User: The chemical problem here is a mixed surface. A binder for the DUF2867 domain-containing protein from Rhodoblastus must cover a greasy patch and also answer acidic and basic side chains around it. The starting point is an antibody Fv, with heavy chain HC and light chain LC, each numbered sequentially from its own first residue.
Target sequence: MGRLQGNRAVCVAPPAACGAALPGHDFADCYEIAVAPDLDAPEAVRRIFANPPRWAAMLMDLRDALVGPFGLKPAPSTGFPVISERPDEVVLGFDDTHLDFRIVARVAGGRATLTTLVRRHNIWGRLYLAAVTPFHRRIARAFAERMA
Starting binder, HC and LC: VH: EVQLQESGPSLVKPSQTLSLTCSVTGDGYFDFGKSWIRKFPGNKLEYMGYIDPYDKTIYHPSLKSRISITRDTSKNQHYLQLSSVTTEDTATYYCANPFGDYWGEGTLVTVSA VL: DIVLTQSPATLSVTPGDSVSLSCRASQSIENMLHWYQQKSHESPRLLIKYATKRVSGIPSRFSGSGSGTDFTLSINSVETEDFGMYFCQQRDTYPLTFGGGTKLEIK

In silico complex, binder last:
């Protein structure tokens, strides 16, 4: 589930337009990859989420097993409400007592970005994000590469 | 392969509550919610509502006082309830994925005395 | 609510003819329009998304055009399996709404 030679997701600054998806966010990261010029954002989302790589599913399960007993994980970890859907941008996410979360998939000009935005409400939200960040970075890069 | 199958009574009397179940199989690892749509005799389609993975709902304004969409994740089922039905609620009812790409087979519900 | 007006209500054609189906929105919806086909006793099938993008697996004789308020579904050289109902749907503004449909039937 890695990339082929020459087409790997690169960590980039989030597009400025993504901030509107979660005003006041205090965490953001973004991965960018080259894609076919005719890709639309809903199709990119389908590629990311229809069949996760086996290793990514195992990491998400491990993450949930490690944080779940402490009551730290946002629930549900596999449910992504569709907040908005446009051909160039899909926003998924939810609001929770500990943190609010958005995934923004954007496509334009043969490039796609996958942006994660978080707004933490309390110390438990901060602990959760700290615990899952190593898992998140690997998962987000892999998911961005699935858009290609 | 996502498969959606609607089920429930095919005949409902006026003033009763119409109750339907959408059974989902083959859905992916991730859940984006489900919509309900109906098609009236005469081929008019109406988007009835949507329920997301957090049980938040969006309903058509004309149905808001009569409609309830719920779900049970342990059974992979979604439910539609429409109260105080009249003969004008006779239609084929569909559940669908929110992007419009996958629809159930539909179930005809007739409201008749 | 955004009203979608489809015309004509019925098209009677011979296989091999080329046809155009119209969908007009009561206000601009940019490109947020999908086209569906529904044959007798079947569920709606998504043909075209976002006004112009053919869904994978849909024959190339189907194409969509338009933006804003005026949209067209074109079928080049109609085949016998194409007869049925065609609906447009706007996805710009809730409540999501459908057009009244165009019936494509054999002459």
């Amino acid at each position: 589930m890695g990339r082929l030679q020459g087409n790997r997701a690169v960590c980039v600054a989030p597009p400025a337009a993504c901030g509107a998806a979660l005003p006041g966010h205090d965490f953001a990261d973004c991965y960018e990859i080259a894609v076919a010029p005719d890709l639309d954002a809903p199709e990119a989302v389908r590629r990311i989420f229809a069949n996760p790589p086996r290793w990514a599913a195992m990491l998400m399960d491990l993450r949930d097993a490690l944080v779940g007993p402490f009551g730290l994980k946002p629930a549900p970890s596999t449910g992504f409400p569709v907040i908005s859907e446009r051909p160039d941008e899909v926003v998924l996410g939810f609001d929770d007592t500990h943190l609010d979360f958005r995934i923004v998939a954007r496509v334009a000009g043969g490039r796609a970005t996958l942006t994660t935005l978080v707004r933490r409400h309390n110390i438990w939200g901060r602990l959760y994000l700290a615990a899952v960040t190593p898992f998140h970075r690997r998962i987000a890069r892999a998911f961005a590469e699935r858009m290609a | 392969e996502v498969q959606l199958q609607e089920s429930g009574p095919s005949l409902v009397k006026p003033s009763q509550t119409l109750s339907l179940t959408c059974s989902v199989t083959g859905d992916g690892y991730f859940d984006f919610g489900k919509s309900w749509i109906r098609k009236f005799p005469g081929n008019k389609l109406e988007y009835m509502g949507y329920i997301d993975p957090y049980d938040k709902t969006i309903y058509h304004p004309s149905l808001k006082s009569r409609i309830s969409i719920t779900r049970d994740t342990s059974k992979n089922q979604h439910y539609l309830q429409l109260s105080s039905v009249t003969t004008e609620d006779t239609a084929t009812y569909y559940c669908a994925n929110p992007f419009g790409d996958y629809w159930g087979e539909g179930t005809l519900v007739t409201v008749s005395a | 609510d955004i009203v979608l007006t489809q015309s004509p209500a019925t098209l009677s054609v011979t296989p091999g003819d080329s046809v155009s189906l119209s969908c007009r929105a009561s206000q601009s919806i940019e490109n947020m329009l999908h086209w569906y086909q529904q044959k007798s006793h079947e569920s709606p099938r998504l043909l075209i998304k976002y006004a112009t993008k053919r869904v994978s697996g849909i024959p190339s004789r189907f194409s969509g055009s338009g933006s804003g308020t005026d949209f067209t579904l074109s079928i080049n050289s109609v085949e016998t399996e194409d007869f049925g109902m065609y609906f447009c749907q706007q996805r710009d503004t809730y409540p999501l709404t459908f057009g009244g449909g165009t019936k494509l039937e054999i002459k």
How does this binder meet the site?

Model: HC brings mostly aromatics: Phe30, Phe32 and Phe99 pack against nonpolar target residues such as Phe49, Phe80 and Val82. LC brings mostly charge: Lys49 pairs with target Asp40, Glu30 with target Arg86, and Arg91 with target Glu85. All of this, structures and outcomes alike, is predicted by a computer model; none of it has been tested by experiment.

User: Take HC Pro53→Trp with LC Lys49→Tyr. Pro53 packs on target Gly79, Phe80 and Pro81, and Lys49 forms a salt bridge with target Asp40. How would this variant fare relative to the current lead, the starting binder?

Model: Likely far worse. The model finds no pose it trusts, so there are no new contacts to read. Tryptophan is much bulkier than proline, and tyrosine lacks lysine's positive charge; either could be the cause, and the pair can't be separated.

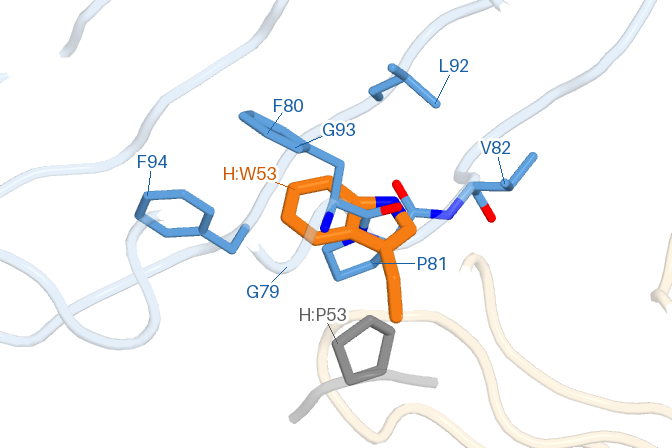
HC Pro53→Trp laid onto the earlier design's pose, with the old side chain gray, the new one orange, and target residues including Gly79, Phe80 and Pro81 blue. In every panel, a dashed line is a polar contact in that particular model; the text goes by what most predictions agree on, which may be fewer bonds.

User: Next, LC Tyr50→Asn alone. Tyr50 packs on target Pro42, Glu85, Arg86 and Pro87, and hydrogen-bonds to Glu85. Is the expected effect on affinity positive, negative or null?

Model: Strongly negative, by prediction. Again no reliable pose emerges. Asparagine is smaller and has no aromatic ring, so it probably can't cover the surface that tyrosine covers.

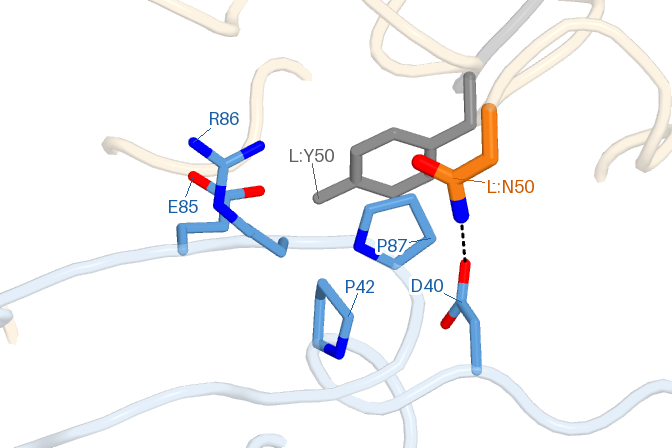
LC Tyr50→Asn beside target Asp40, Pro42, Glu85, Arg86 and Pro87.

User: Now HC Phe30→Asp with LC Glu30→Tyr. Phe30 packs on target Phe49, Met60, Thr78, Phe80 and Phe143, while Glu30 pairs with target Arg86. How does this variant bind compared with the current lead?

Model: It is predicted to bind far more weakly, without a dependable pose. One substitution puts a charge where a greasy ring sat, and the other removes the negative partner of Arg86. Both look unfavorable, but the result doesn't say which matters more.

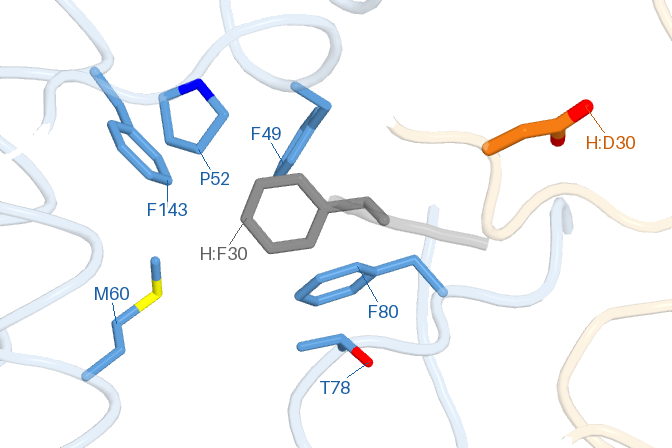
HC Phe30→Asp laid onto the earlier design's pose, near target Phe49, Pro52, Met60, Thr78, Phe80 and Phe143.

User: Consider HC Asp52→Tyr, a single substitution. Asp52 packs on target Pro81. Does predicted binding drop?

Model: Yes, by a large margin, and the pose is lost. The one contact of Asp52 doesn't explain so big an effect. Tyrosine's extra bulk may be the trouble, though that is only an inference.

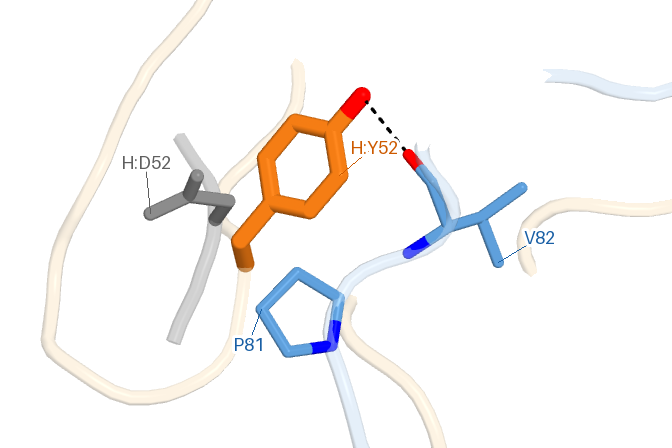
HC Asp52→Tyr near target Pro81 and Val82.

User: Try LC Asp92→Leu with LC Tyr94→Arg. Asp92 forms a salt bridge with target Arg86; Tyr94 has no steady target contact. Is this variant a downgrade?

Model: No, it is a predicted upgrade, and it becomes the current lead. The contacts don't explain why: neither Leu92 nor Arg94 holds a steady one, and HC Tyr54 loses its hydrogen bond to the backbone of target Ala75. Nor can the gain be assigned to either substitution.

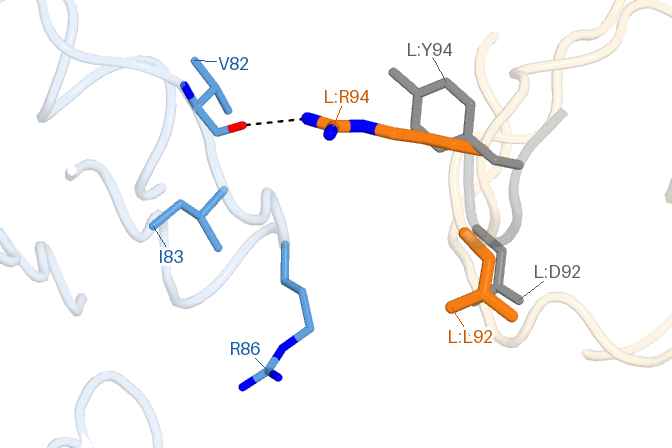
LC Asp92→Leu and Tyr94→Arg near target Val82, Ile83 and Arg86.

User: From that lead, LC Lys53→His with LC Arg94→Tyr, which restores the original residue at 94. Lys53 hydrogen-bonds to the backbone of target Asp38, and packs on and pairs with Asp40. Arg94 has no steady contact. Would this damage the interface?

Model: Yes, binding is expected to suffer, plainly but not drastically. His53 loses the contacts of Lys53, and Tyr94 makes none that is steady. HC Tyr29 gains a backbone-to-backbone hydrogen bond with target Ala50. The loss could come from either position, so the lead stands.

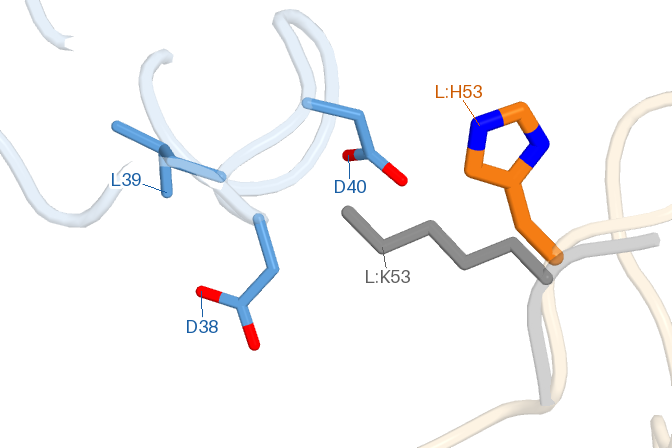
LC Lys53→His near target Asp38, Leu39 and Asp40.

User: HC Gly28→Thr with HC Pro53→Val. Gly28 only grazes target Asn51; Pro53 still packs on Gly79, Phe80 and Pro81. How would this fare against the lead?

Model: Likely on par, so the lead is unchanged. Val53 keeps all three of proline's contacts, plausibly because it is also small and nonpolar. Thr28 holds nothing steadily. Elsewhere, HC Phe99 gains packing on target Pro42 and Val45, while HC Phe32 loses Phe80.

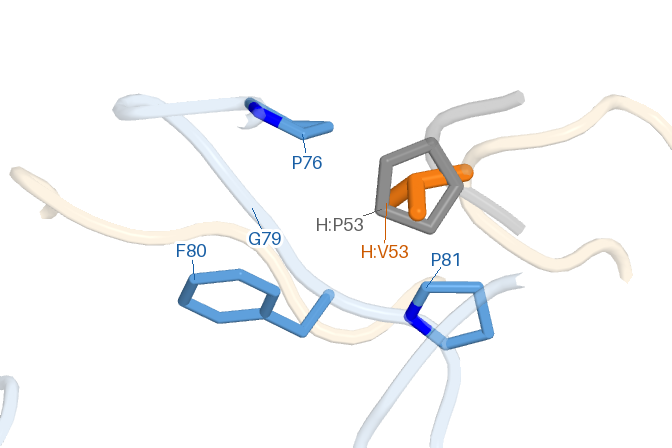
HC Pro53→Val near target Pro76, Gly79, Phe80 and Pro81.

User: HC Tyr29→Asn with HC Asp52→Glu. Tyr29 packs on target Pro52, Ala57, Met60 and Thr78, and hydrogen-bonds to Asp61; its backbone also bonds to Asn51. Asp52 sits on Pro81. Positive, negative or null?

Model: Null, by prediction, and the lead stays. Glu52 keeps both the negative charge and the Pro81 contact. Asn29 merely brushes Thr78, so much is lost there at no computed cost. HC Phe30 gains Gly79 and Phe99 gains Pro42, but whether these compensate is unclear.

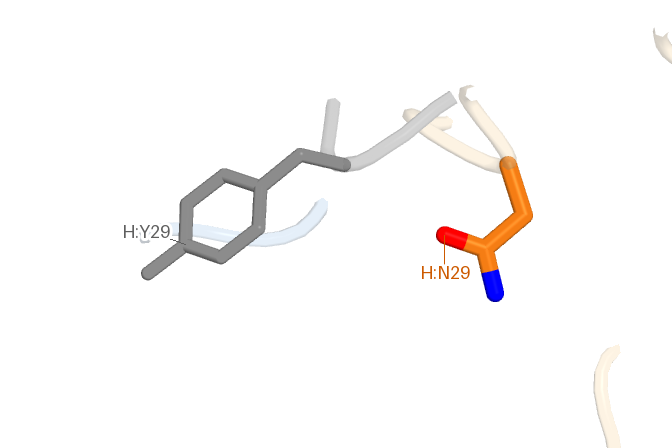
HC Tyr29→Asn, with the old binder laid onto the new pose and no target residue close enough to be drawn.

User: HC Tyr54→Arg with HC Ile58→Leu. Tyr54 packs on target Ala75, Pro76, Pro81 and Phe94, and hydrogen-bonds to the backbone of Pro76. Ile58 has no steady contact. How does this variant bind?

Model: More tightly than the lead, according to the prediction, so it takes over as the current lead. Arg54 forms a salt bridge with target Asp96, hydrogen-bonds to the backbone of Ala75, and still packs on Pro81 and Phe94. Opposite charges meeting is a likely reason. Leu58 touches nothing steadily, though its share can't be excluded.

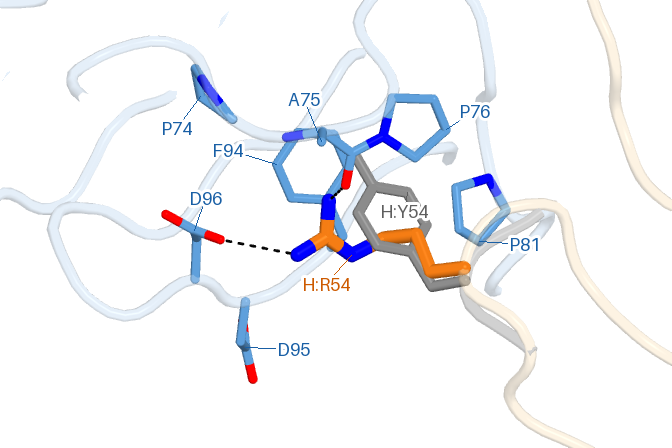
HC Tyr54→Arg near target Ala75, Pro76, Pro81, Phe94 and Asp96.

User: HC Phe30→Trp with LC Lys49→Arg. Phe30 packs on target Phe49, Pro52, Met60, Thr78, Phe80 and Phe143; Lys49 pairs with Asp40. Does predicted binding drop?

Model: No, it holds about steady, and the lead remains. Trp30 keeps Phe49, Met60, Thr78 and Phe80 and adds Ser77 and Gly79; Arg49 keeps the salt bridge. Each substitution preserves the character of the old side chain, aromatic in one case and positive in the other, which probably explains the tolerance.

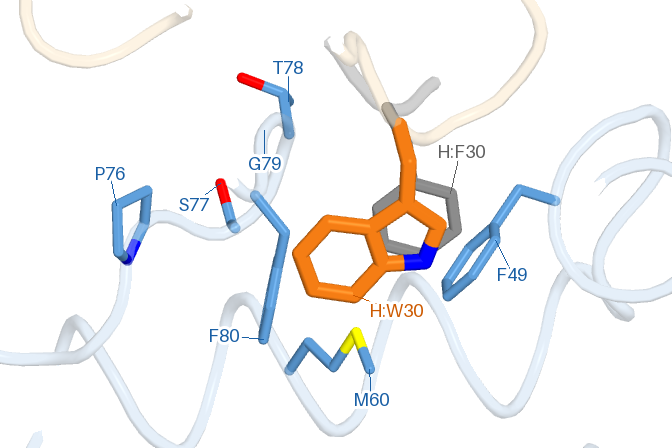
HC Phe30→Trp near target Phe49, Met60, Ser77, Thr78, Gly79 and Phe80.

User: HC Phe99→Gly alone. Phe99 packs on target Pro42, Val82 and Glu85. Should this variant be considered a downgrade?

Model: Yes, a severe one by prediction, with no trustworthy pose. Glycine has no side chain to fill the space of the aromatic ring, and with nothing else changed, the loss belongs to this position.

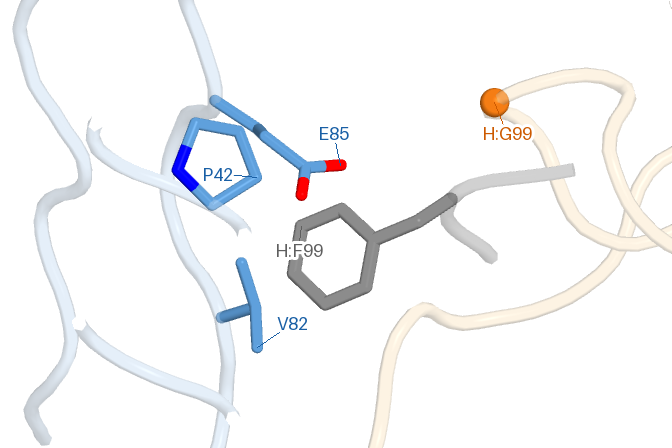
HC Phe99→Gly near target Pro42, Val82 and Glu85.

User: HC Gly28→Asp with LC Glu30→Leu. Gly28 grazes target Asn51, and Glu30 holds its salt bridge with Arg86. Does this harm the interface?

Model: Yes, the model expects binding to suffer badly. Asp28 now packs on target Ala50, but Leu30 has no steady contact. Uncharged leucine can't pair with Arg86, which is a plausible cause, though Asp28 may contribute.

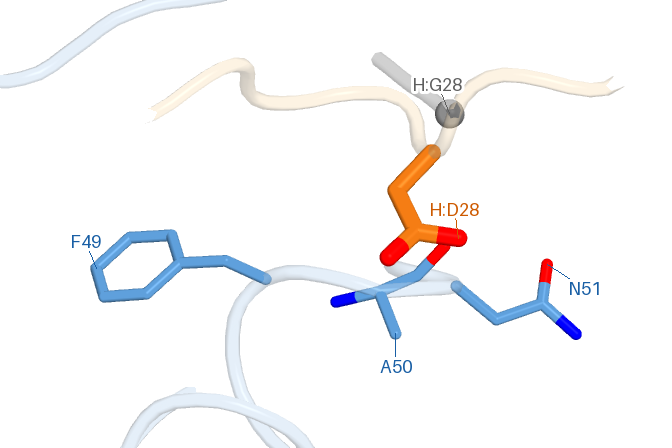
HC Gly28→Asp near target Phe49, Ala50 and Asn51.

User: HC Tyr29→Trp alone. Tyr29 packs on target Pro52, Ala57, Met60 and Thr78, and hydrogen-bonds to Asp61. How would it fare?

Model: Likely about as well as the lead, which is kept. Trp29 still packs on Pro52, Ala57 and Met60, and gains a backbone-to-backbone hydrogen bond with Phe49, while the Asp61 bond goes. One large aromatic probably stands in for another.

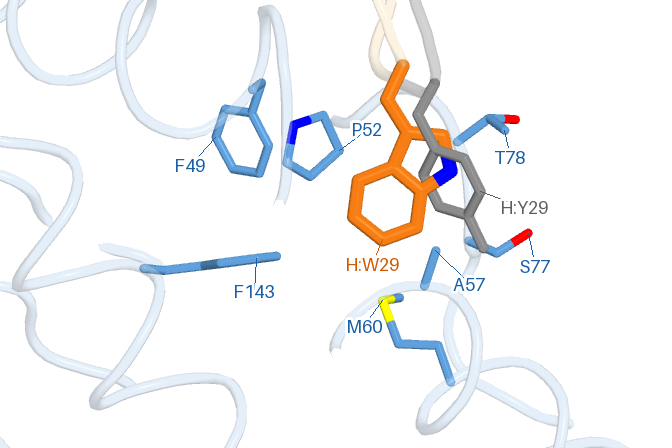
HC Tyr29→Trp near target Phe49, Pro52, Ala57, Met60 and Thr78.

User: HC Gly28→His with LC Lys53→Gly. Gly28 grazes Asn51; Lys53 bonds to the backbone of target Asp38 and pairs with Asp40. Positive, negative or null?

Model: Roughly null, by prediction, so no change of lead. Neither new residue has a steady target contact. The contacts of Lys53 may therefore be worth little, unless His28 offsets their loss in a way the contacts don't show.

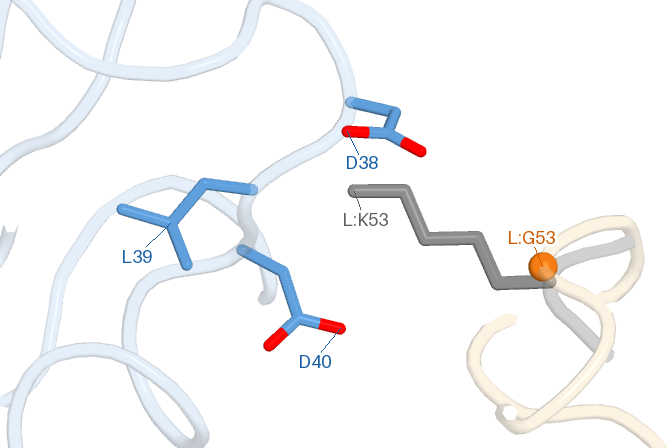
LC Lys53→Gly near target Asp38, Leu39 and Asp40.

User: HC Asp52→Trp with LC Tyr50→Ser. Asp52 packs on target Pro81; Tyr50 covers Pro42, Glu85, Arg86 and Pro87, and hydrogen-bonds to Glu85. How does this variant compare?

Model: It is predicted to bind far more weakly. Trp52 packs on Pro81 and Val82, but Ser50 reaches only Pro87, and HC Asp31 loses its backbone hydrogen bonds with Thr78 and Phe80. Serine is probably too small, as asparagine seemed to be at 50. Bulk at 52 is equally suspect, given the tyrosine result there.

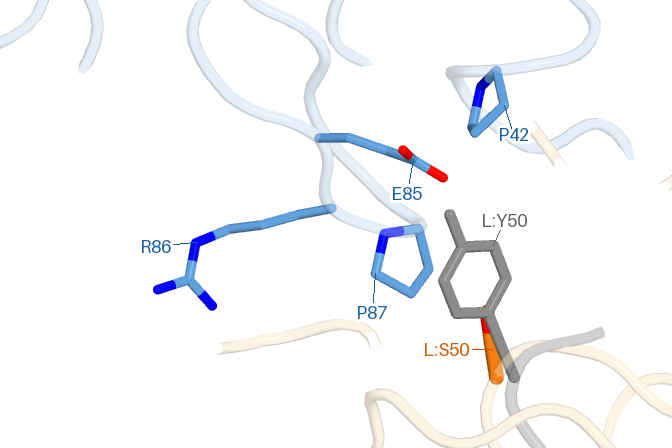
LC Tyr50→Ser near target Pro42, Glu85, Arg86 and Pro87.

User: HC Pro98→Tyr alone. Pro98 barely reaches target Glu85. Does predicted binding drop?

Model: No, it climbs, and this variant becomes the current lead. Tyr98 packs on target Val82, and LC Met32 now packs on Glu85. The larger aromatic side chain likely adds useful nonpolar contact, even though HC Phe30 gives up Pro52 and Phe143.

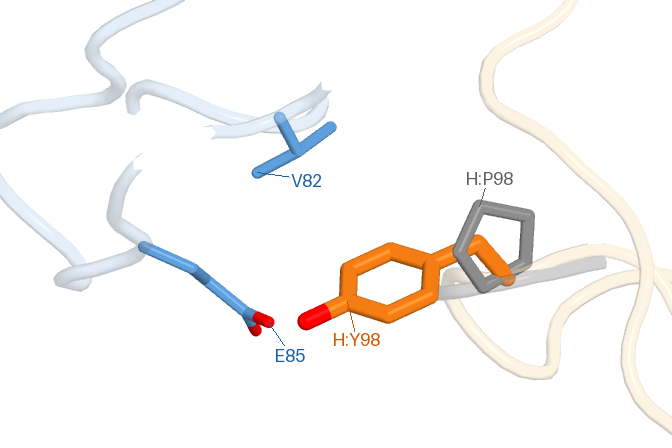
HC Pro98→Tyr near target Val82 and Glu85.

User: HC Tyr98→Lys with LC Lys49→Asn. Tyr98 packs on Val82; Lys49 pairs with target Asp40. Downgrade or not?

Model: A downgrade, and a large one by prediction, with no confident placement. Lysine gives up the aromatic ring, and asparagine gives up the positive charge facing Asp40. The two effects can't be separated.

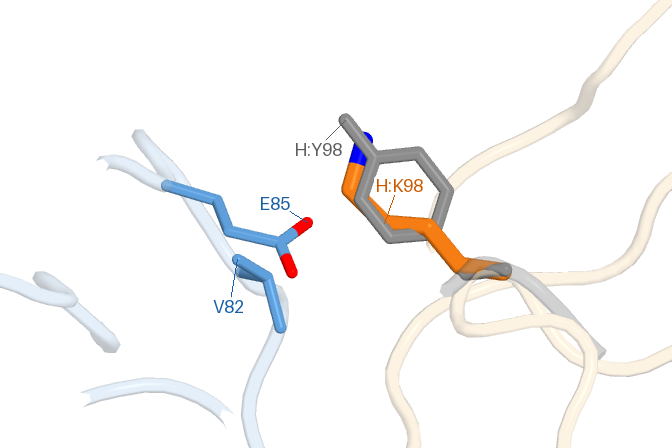
HC Tyr98→Lys near target Val82 and Glu85.

User: Which design is best overall, then?

Model: The lead that carries HC Tyr54→Arg, Ile58→Leu and Pro98→Tyr with LC Asp92→Leu and Tyr94→Arg. It is predicted to bind far better than the starting binder, though confidence in its modelled interface is only moderate. In this final model, LC Arg94 does hydrogen-bond to the backbone of target Val82.
Final binder, HC and LC: VH: EVQLQESGPSLVKPSQTLSLTCSVTGDGYFDFGKSWIRKFPGNKLEYMGYIDPRDKTLYHPSLKSRISITRDTSKNQHYLQLSSVTTEDTATYYCANYFGDYWGEGTLVTVSA VL: DIVLTQSPATLSVTPGDSVSLSCRASQSIENMLHWYQQKSHESPRLLIKYATKRVSGIPSRFSGSGSGTDFTLSINSVETEDFGMYFCQQRLTRPLTFGGGTKLEIK

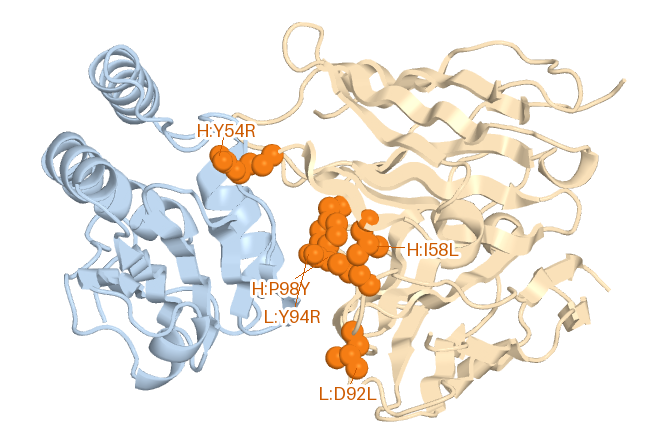
The whole final complex, with the target pale blue, the binder pale orange, and side chains that differ from the start shown as orange spheres.

User: What does this target want from a binder?

Model: The predictions favor an aromatic core with matched charges around it. On HC, keep Phe99, whose loss alone is ruinous in the model, and keep a large aromatic at 30. Tyr98 is better than proline. Position 53 suits a small nonpolar residue, and arginine at 54 suits Asp96, though it arrived together with Leu58. At 52, keep a short acidic residue and avoid big aromatics.

On LC, Tyr50 looks essential, since both smaller replacements fail, one of them on its own. Keep a positive charge at 49 for Asp40 and a negative one at 30 for Arg86; every variant lacking either does badly, but always alongside another substitution. Leu92 and Arg94 are favored as a pair, for reasons the contacts leave open.

HC 29 and LC 53 look more forgiving, and HC 28 accepts threonine or histidine in paired variants. Above all, avoid shrinking the central aromatics or placing a charge among the greasy residues.